The target is a SiaC family regulatory phosphoprotein domain-containing protein from Alphaproteobacteria.

Target sequence (possibly one domain of the protein): MTTIFSSCGPPSDCWDVMEIISKKSNRMPGVSHDVEAGLVTINGEAYPEDVTASFEPIIESLSEILAGPEARPVEIRFELQYFNSGSSRKILEIIRLIETAPVAHKVSWVADPEDDEMIDHGNRFSRAVPDLAFAIVEEEL

Starting nanobody, numbered sequentially along the chain: EVQLVESGGGLVQAGESLRLSCAASGSLSEFIGMGWYRQPPGKQREGVAAITSNGVKLYAESVKGRFAISKANAKNTVYLQMNSLRPEDTAVYYCKVIDLFNSYWGQGTQVTVSS

Folding the sequences together gives this model.
């Protein structure tokens, strides 16, 4: 695990700690963990050829974060611009995993307010996990 | 439809151990997560421990180091080993399993820890 100060510009200029869990690629979102803020961000697009194999590292890494020694609440923030139907099922699996954790975490689903389809996805996921704090958050320009 | 049957509850003294079992009517390998919740007298139900399908174990802070969750896929059973029990662990303990779309709950088993 490499610690990178990427959210503030070049790593040498940033004092905040951000851990890159999975690198963003052209078929898979990136996953980063701001340990001090208690924030996990899943950012990008998801349309891998092998959905199960591609999501396995993300699910394992998130599980380890949720199992961390401090066992404190974390916000999991989804900033997805696109995902295919196979990825939709894995995203729901992740959200259901967060719901089952003994610690009460929360999910933020970030969507462009003009992207009706992405907002509809967020609403469907929210209804699937009624015991989880789940918010649809409008993307800021 | 999945059915869950908890067992292993009872009355024990502080410092003693109990092992809870939760037998599922379906294959454990088909579930995303499995776990234990408890409802203390007069309080809301709270999470205790969970185990993912790939074996990652999650604990509430209050039980970490004292309780251990495990599963036996061949027996379709989830276990909760509860060591160093305290009076505040007194509760009805519920097994929960989830698949992608559904949550399933057991009927609960009483654990009472006397000082």
């Amino acid at each position: 695990m490499t610690t990178i100060f990427s959210s503030c510009g070049p790593p040498s200029d940033c004092w905040d700690v951000m851990e890159i869990i999975s690198k963003k690629s052209n078929r898979m979102p990136g996953v980063s963990h701001d340990v001090e803020a208690g924030l996990v961000t899943i950012n990008g697009e998801a349309y891998p050829e092998d959905v199960t194999a591609s999501f396995e590292p993300i699910i394992e890494s998130l599980s380890e974060i949720l199992a961390g020694p401090e066992a404190r609440p974390v916000e999991i923030r989804f900033e997805l611009q696109y995902f295919n139907s196979g990825s939709s099922r894995k995203i729901l699996e992740i959200i259901r995993l967060i719901e089952t954790a003994p610690v009460a975490h929360k999910v933020s689903w970030v969507a462009d307010p003009e992207d009706d389809e992405m907002i509809d996805h967020g609403n469907r996921f929210s209804r699937a996990v009624p015991d989880l704090a789940f918010a649809i958050v409008e993307e800021e320009l | 439809e999945v059915q869950l049957v908890e067992s292993g509850g009872g009355l024990v003294q502080a410092g003693e151990s109990l092992r809870l079992s939760c037998a599922a009517s379906g294959s454990l390998s088909e579930f995303i997560g499995m776990g234990w919740y408890r409802q203390p007298p007069g309080k809301q139900r709270e999470g205790v421990a969970a185990i993912t399908s790939n074996g990652v174990k999650l604990y509430a802070e209050s039980v970490k180091g004292r309780f251990a969750i495990s599963k036996a896929n061949a027996k379709n059973t989830v276990y909760l080993q509860m060591n160093s029990l305290r009076p505040e662990d007194t509760a009805v303990y519920y097994c929960k399993v989830i698949d992608l779309f559904n949550s399933y709950w057991g009927q609960g088993t009483q654990v009472t820890v006397s000082s």

All structures and changes in binding described here come from computation, not from experiment.

The first variant combines I32Y and Y59L. In the starting nanobody, Ile32 of CDR1 rests against the target's Glu93 and Arg96, while Tyr59 of CDR2 only grazes Ala71, Pro102 and Val103. The pair is predicted to destabilize the complex severely, and no reliable binding mode emerges. A tyrosine ring may be too bulky for position 32, but the two substitutions cannot be judged separately.

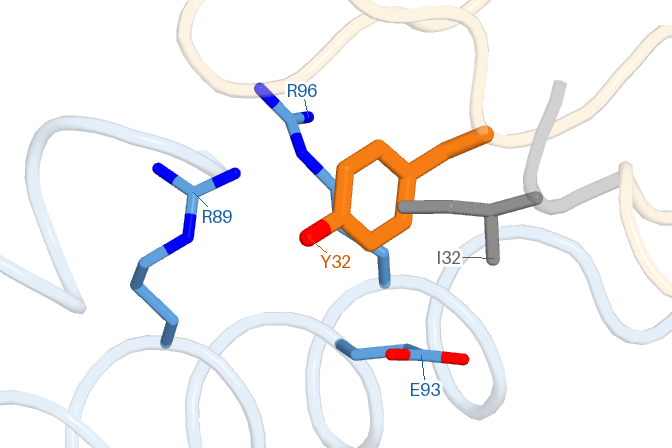
I32Y beside the target's Arg89, Glu93 and Arg96, with the old side chain in gray, the new one in orange and target residues in blue. Dashes in these pictures mark polar contacts in a single prediction; a bond that most other predictions lack is treated as absent in the text.

N54S and I98V are next applied to the starting design. Asn54 in CDR2 has no steady partner, and Ile98 in CDR3 lies against the target's Arg96 and Thr100. This variant comes out far behind in the prediction, with its placement on the target uncertain. Both changes are conservative, and the contacts do not explain so large a loss.

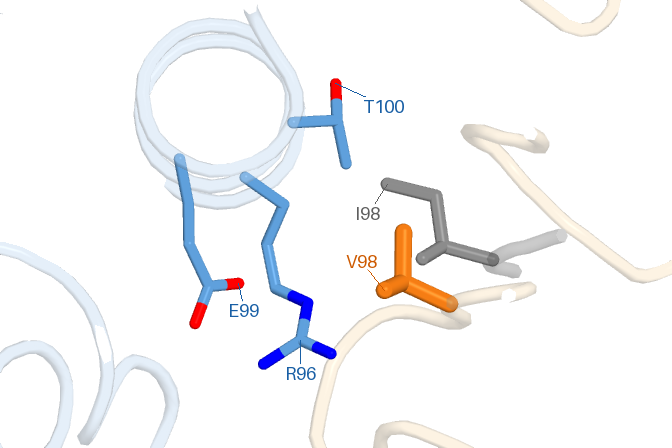
I98V with the target's Arg96, Glu99 and Thr100.

L58I and Y59I alter neighboring CDR2 residues. Leu58 covers a nonpolar patch formed by the target's Leu66, Ala67, Ala101 and Pro102, and Tyr59 sits at its edge. The result is expected to be a much weaker binder and has no well-defined pose. Two adjacent side chains that branch close to the backbone might fit this surface poorly, though either change alone could be responsible.

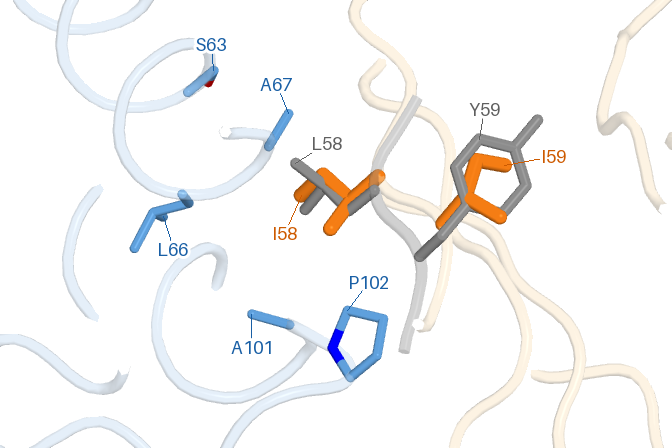
L58I and Y59I near the target's Leu66, Ala67, Ala101 and Pro102.

I32D and A50D introduce two carboxylates, replacing the isoleucine that meets the target's Glu93 and Arg96 and a CDR2 alanine that lightly brushes Thr100 and Pro102. Together they are predicted to impair binding greatly, and the complex cannot be modelled with confidence. Asp32 could be repelled by Glu93, and Asp50 could lose its surrounding water without gaining a charged partner.

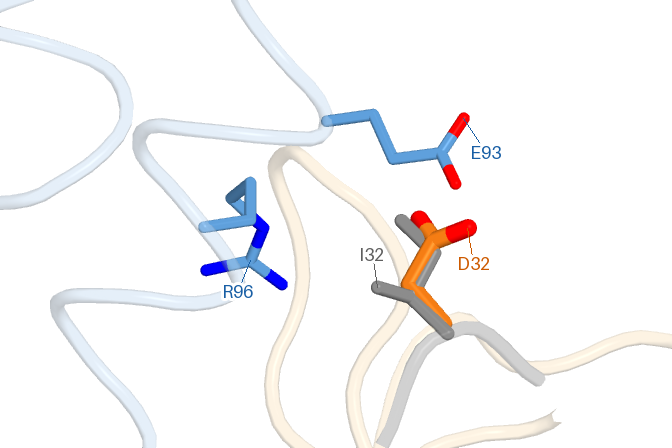
I32D, overlaid on the earlier pose, with the target's Glu93 and Arg96.

Another variant places amides at two positions through I32N and I98Q. Both original isoleucines contact the target's Arg96, with Ile32 also reaching Glu93 and Ile98 reaching Thr100. Binding is predicted to diminish sharply, leaving no dependable pose. Nonpolar cover for the hydrocarbon stem of Arg96 may matter here, and this variant gives it up at both positions.

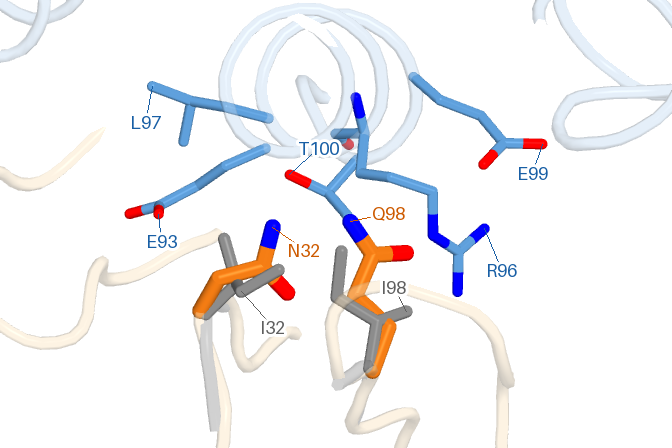
I32N and I98Q, overlaid on the earlier pose, around the target's Glu93, Arg96 and Thr100.

T52V, made alone, swaps a hydroxyl for a methyl group on a CDR2 residue that leans on the target's Leu97. The substitution is predicted to stabilize the complex, and this becomes the best design so far. Val52 keeps the Leu97 contact, and a fully nonpolar side chain of the same shape probably suits a leucine neighbor better. Elsewhere, the nanobody's Glu30 gains a salt bridge with the target's Arg89, and its Asn54 gains a hydrogen bond to Ser63.

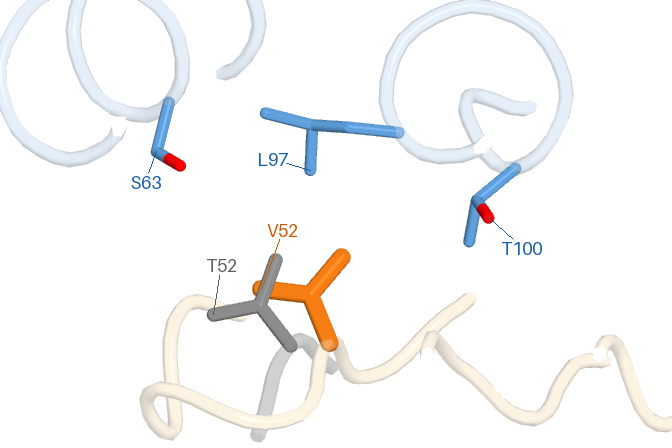
T52V with the target's Ser63, Leu97 and Thr100.

With Val52 in place, L58Y and Y59V change the leucine on the target's Leu66, Ala67, Ala101 and Pro102 and the peripheral tyrosine next to it. Predicted binding is essentially unchanged, so neither is kept. Tyr58 holds the same patch and adds Thr100, Val59 just skims Pro102, and the nanobody's framework Lys64 loses its hydrogen bond to the target's Pro69 backbone. The patch seems to have room for a ring, with gains and losses perhaps cancelling.

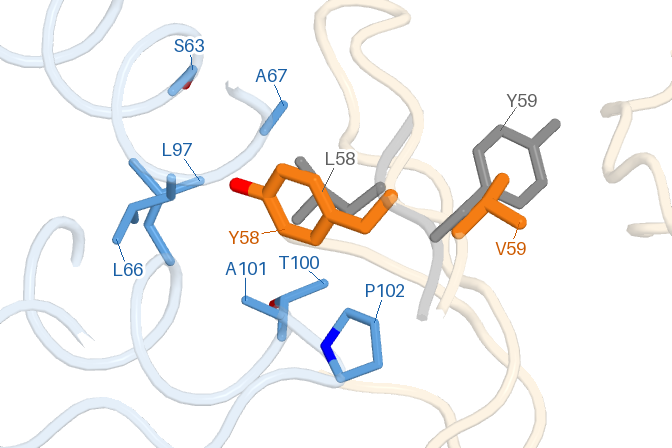
L58Y and Y59V among the target's Leu66, Ala67, Thr100, Ala101 and Pro102.

I98V and F101E both fall in CDR3. In the best design so far, Ile98 touches the target's Arg96, Glu99 and Thr100, while Phe101 lies against Arg89 and Leu92 and hydrogen-bonds to Arg96 through its backbone. The variant comes out ahead in the prediction, and both substitutions are carried forward. Val98 retains the isoleucine's contacts. Glu101 gives up Leu92 but keeps the backbone bond and forms a salt bridge with Arg89, a plausible source of the gain, although it is not tested alone. Since valine is acceptable here, the earlier loss with N54S and I98V may reflect Ser54 or the different background.

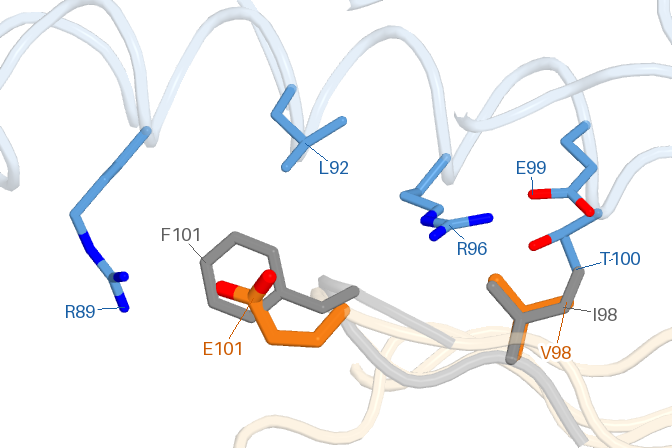
I98V and F101E with the target's Arg89, Leu92, Arg96, Glu99 and Thr100.

A50Q and V98P follow. The nanobody's Ala50 now sits against the target's Thr100, and Val98 meets Arg96, Glu99 and Thr100. A large destabilization of the complex is predicted, with no trustworthy arrangement of the two chains. Glutamine may crowd a space that suits alanine, while proline could distort the CDR3 backbone just before the residues that hydrogen-bond to Arg96.

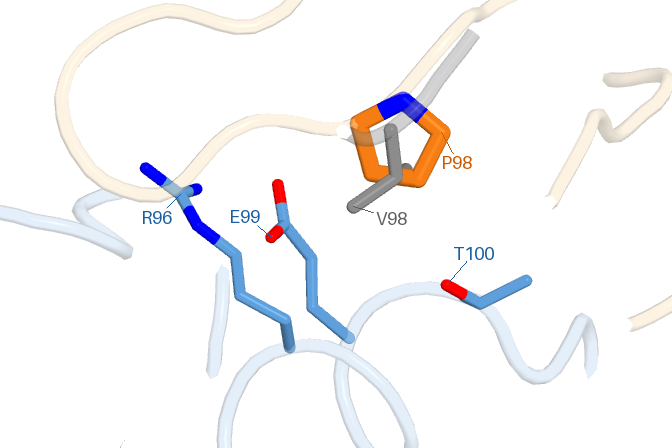
V98P, overlaid on the earlier pose, with the target's Arg96, Glu99 and Thr100.

I32V removes one carbon from the CDR1 side chain that contacts the target's Glu93 and Arg96. It is expected to bind about as well as the best design so far, and Ile32 stays. Val32 still touches Arg96 and trades Glu93 for Leu97, which suggests that a slightly smaller branched, nonpolar residue can do the same job.

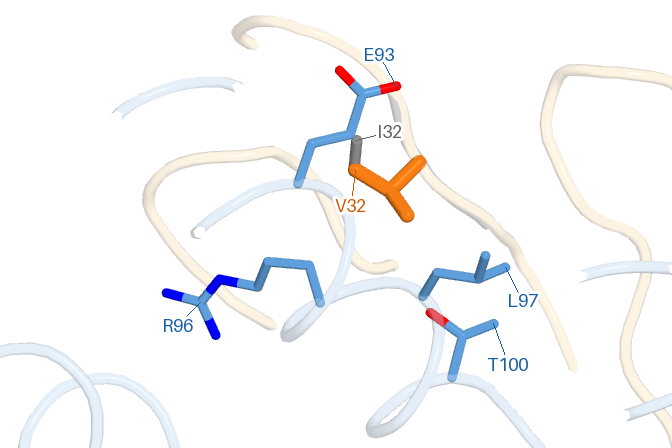
I32V with the target's Glu93, Arg96, Leu97 and Thr100.

I32S comes paired with N102L. The nanobody's Ile32 lies on the target's Glu93 and Arg96, whereas its Asn102 in CDR3 now makes only a glancing contact with Arg96. The variant falls far behind in the prediction and finds no settled position. Serine probably supplies too little nonpolar surface, though an effect of Leu102 on the CDR3 loop cannot be excluded.

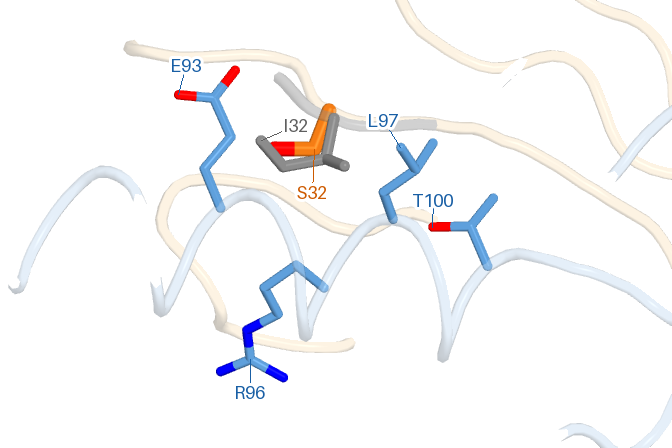
I32S, overlaid on the earlier pose, with the target's Glu93, Arg96, Leu97 and Thr100.

L58T puts a short polar side chain in place of the leucine spanning the target's Leu66, Ala67, Ala101 and Pro102. The prediction is roughly level with the best design so far, and the substitution is set aside. Thr58 touches only Ala67 and Pro102 but hydrogen-bonds to the Ala67 backbone, and the nanobody's Tyr37 gains a bond to the Thr100 backbone. These bonds may offset the reduced packing, along with the loss of the nanobody's Val56 contact with Ser63 and its Lys64 bond to Gly68.

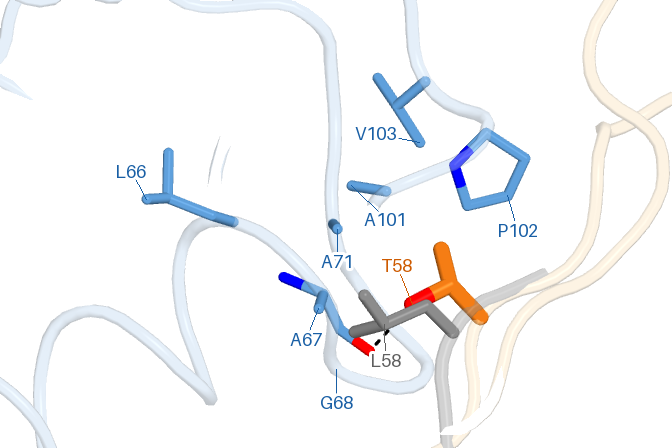
L58T with the target's Leu66, Ala67, Gly68, Ala101 and Pro102.

M34N and L58M replace a CDR1 methionine that scarcely reaches the target's Thr100 and the CDR2 leucine on Leu66, Ala67, Ala101 and Pro102. The pair is predicted to boost binding, and both join the best design so far. Asn34 remains marginal to the interface, while Met58 keeps the whole patch and extends to Ser63. A long, flexible side chain may follow this surface more closely, but a contribution from Asn34 is also possible.

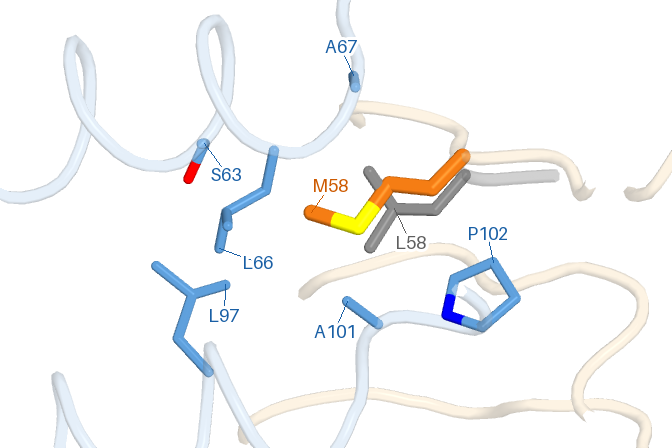
L58M with the target's Ser63, Leu66, Ala67, Leu97, Ala101 and Pro102.

K96R and D99S act on CDR3. The nanobody's Lys96 lies along the target's Glu99 and forms a salt bridge with it, and its Asp99 hydrogen-bonds through the backbone to the target's Arg96. The prediction shows little change in binding, and neither is adopted. The new arginine keeps the salt bridge and adds a bond to the Glu99 backbone, but the nanobody's Val98 and Ser103 lose their contacts with that glutamate. Ser99 preserves the bond to the target's Arg96, as is reasonable for an interaction made by the main chain.

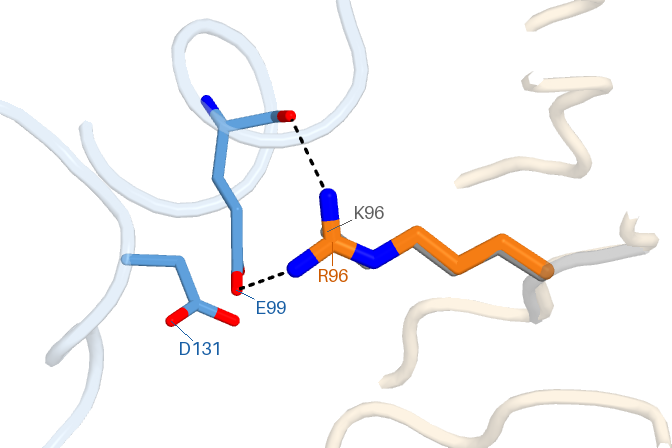
K96R with the target's Glu99 and Asp131.

I32P and M58T alter the isoleucine on the target's Glu93 and Arg96 and the methionine that stretches across Ser63, Leu66, Ala67, Ala101 and Pro102. This combination is predicted to impair binding severely, and its pose is unresolved. Threonine at position 58 is tolerated in an earlier background, so suspicion falls mainly on proline, which could reshape CDR1. Losing the methionine's reach may add to the cost.

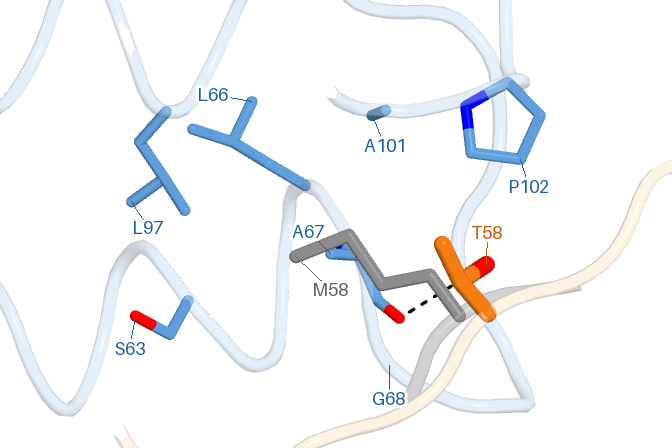
M58T with the target's Ser63, Leu66, Ala67, Ala101 and Pro102.

I32S and N34Y both lie in CDR1, where Ile32 contacts the target's Glu93 and Arg96 and Asn34 sits just within reach of Thr100. A far weaker binder is expected, with no convincing placement on the target. Tyr34 may be too large for its site. However, every polar replacement of Ile32 has accompanied a large predicted loss, which hints at a need for nonpolar contact there.

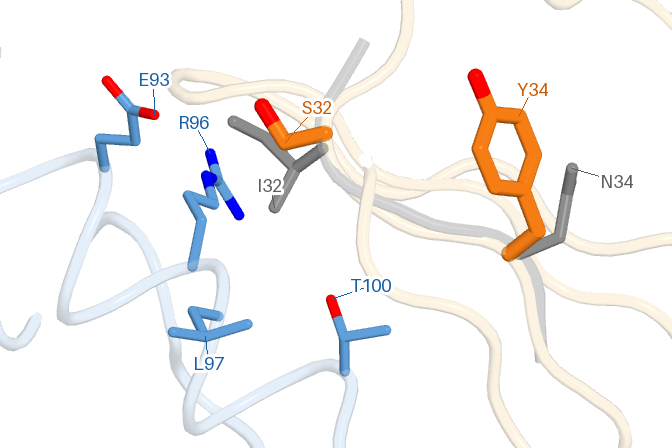
I32S and N34Y, overlaid on the earlier pose, with the target's Glu93, Arg96, Leu97 and Thr100.

V56R brings a long, positively charged side chain to a CDR2 position that touches the target's Ser63. It comes out about even in the prediction, and Val56 is retained. Arg56 forms salt bridges with the target's Glu60 and Glu64, hydrogen-bonds to Ser63 and lies against Ala67. These added contacts may bring no net gain because water competes for the charges and a flexible side chain is costly to hold still.

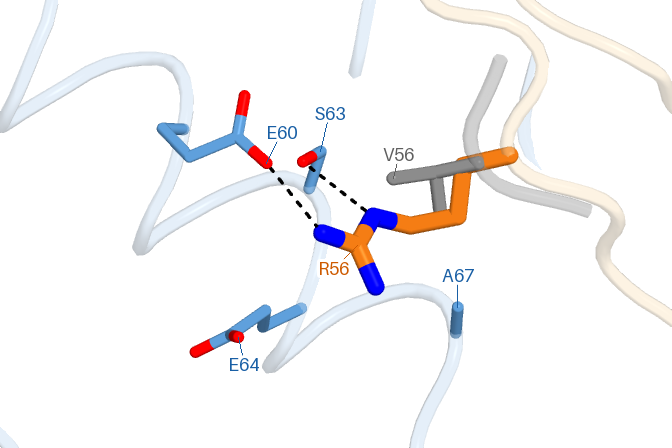
V56R with the target's Glu60, Ser63, Glu64 and Ala67.

The best design overall carries M34N, T52V, L58M, I98V and F101E. It has a confidently modelled interface and is expected to be a much stronger binder than the starting nanobody.

Final sequence: EVQLVESGGGLVQAGESLRLSCAASGSLSEFIGNGWYRQPPGKQREGVAAIVSNGVKMYAESVKGRFAISKANAKNTVYLQMNSLRPEDTAVYYCKVVDLENSYWGQGTQVTVSS

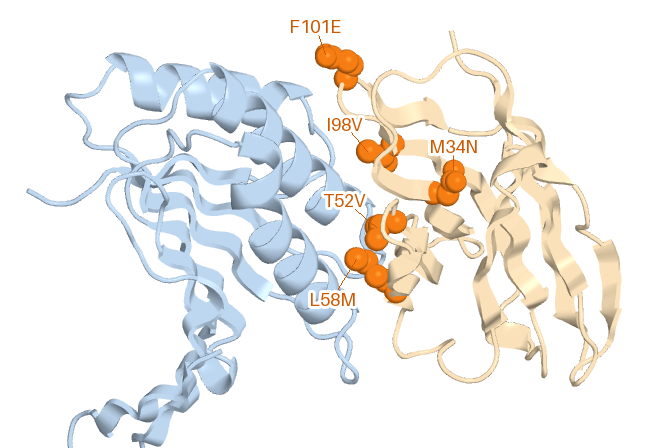
The final complex, with the target in pale blue, the nanobody in pale orange and the substituted side chains as orange spheres.

The predictions favor a binder that grips the target's helix from Arg89 to Thr100, centered on Arg96. That arginine is flanked by branched, nonpolar side chains at nanobody positions 32 and 98, either isoleucine or valine, and hydrogen-bonds to the backbone of CDR3 residues 99 to 101. The nanobody's Leu100 covers Leu92 and Glu93. Complementary charges sit on either side, with the nanobody's Glu101 facing Arg89 and a lysine or arginine at position 96 facing Glu99.

In CDR2, the predictions favor valine at position 52 against the target's Leu97 and a small alanine at position 50 against Thr100. Position 58 accepts several side chains, and the best design uses methionine to span Ser63, Leu66, Ala67, Ala101 and Pro102. Hydrogen bonds complete the interface, from the nanobody's Asn54 to Ser63 and from its framework Tyr37 and Lys64 to the target's backbone. Extra salt bridges to Glu60 and Glu64 offer no predicted benefit.

The predictions argue against polar, aromatic or proline residues at position 32, larger polar residues at position 50, and glutamine or proline at position 98. Each of these appears only alongside a second substitution, so the individual cautions remain inferences.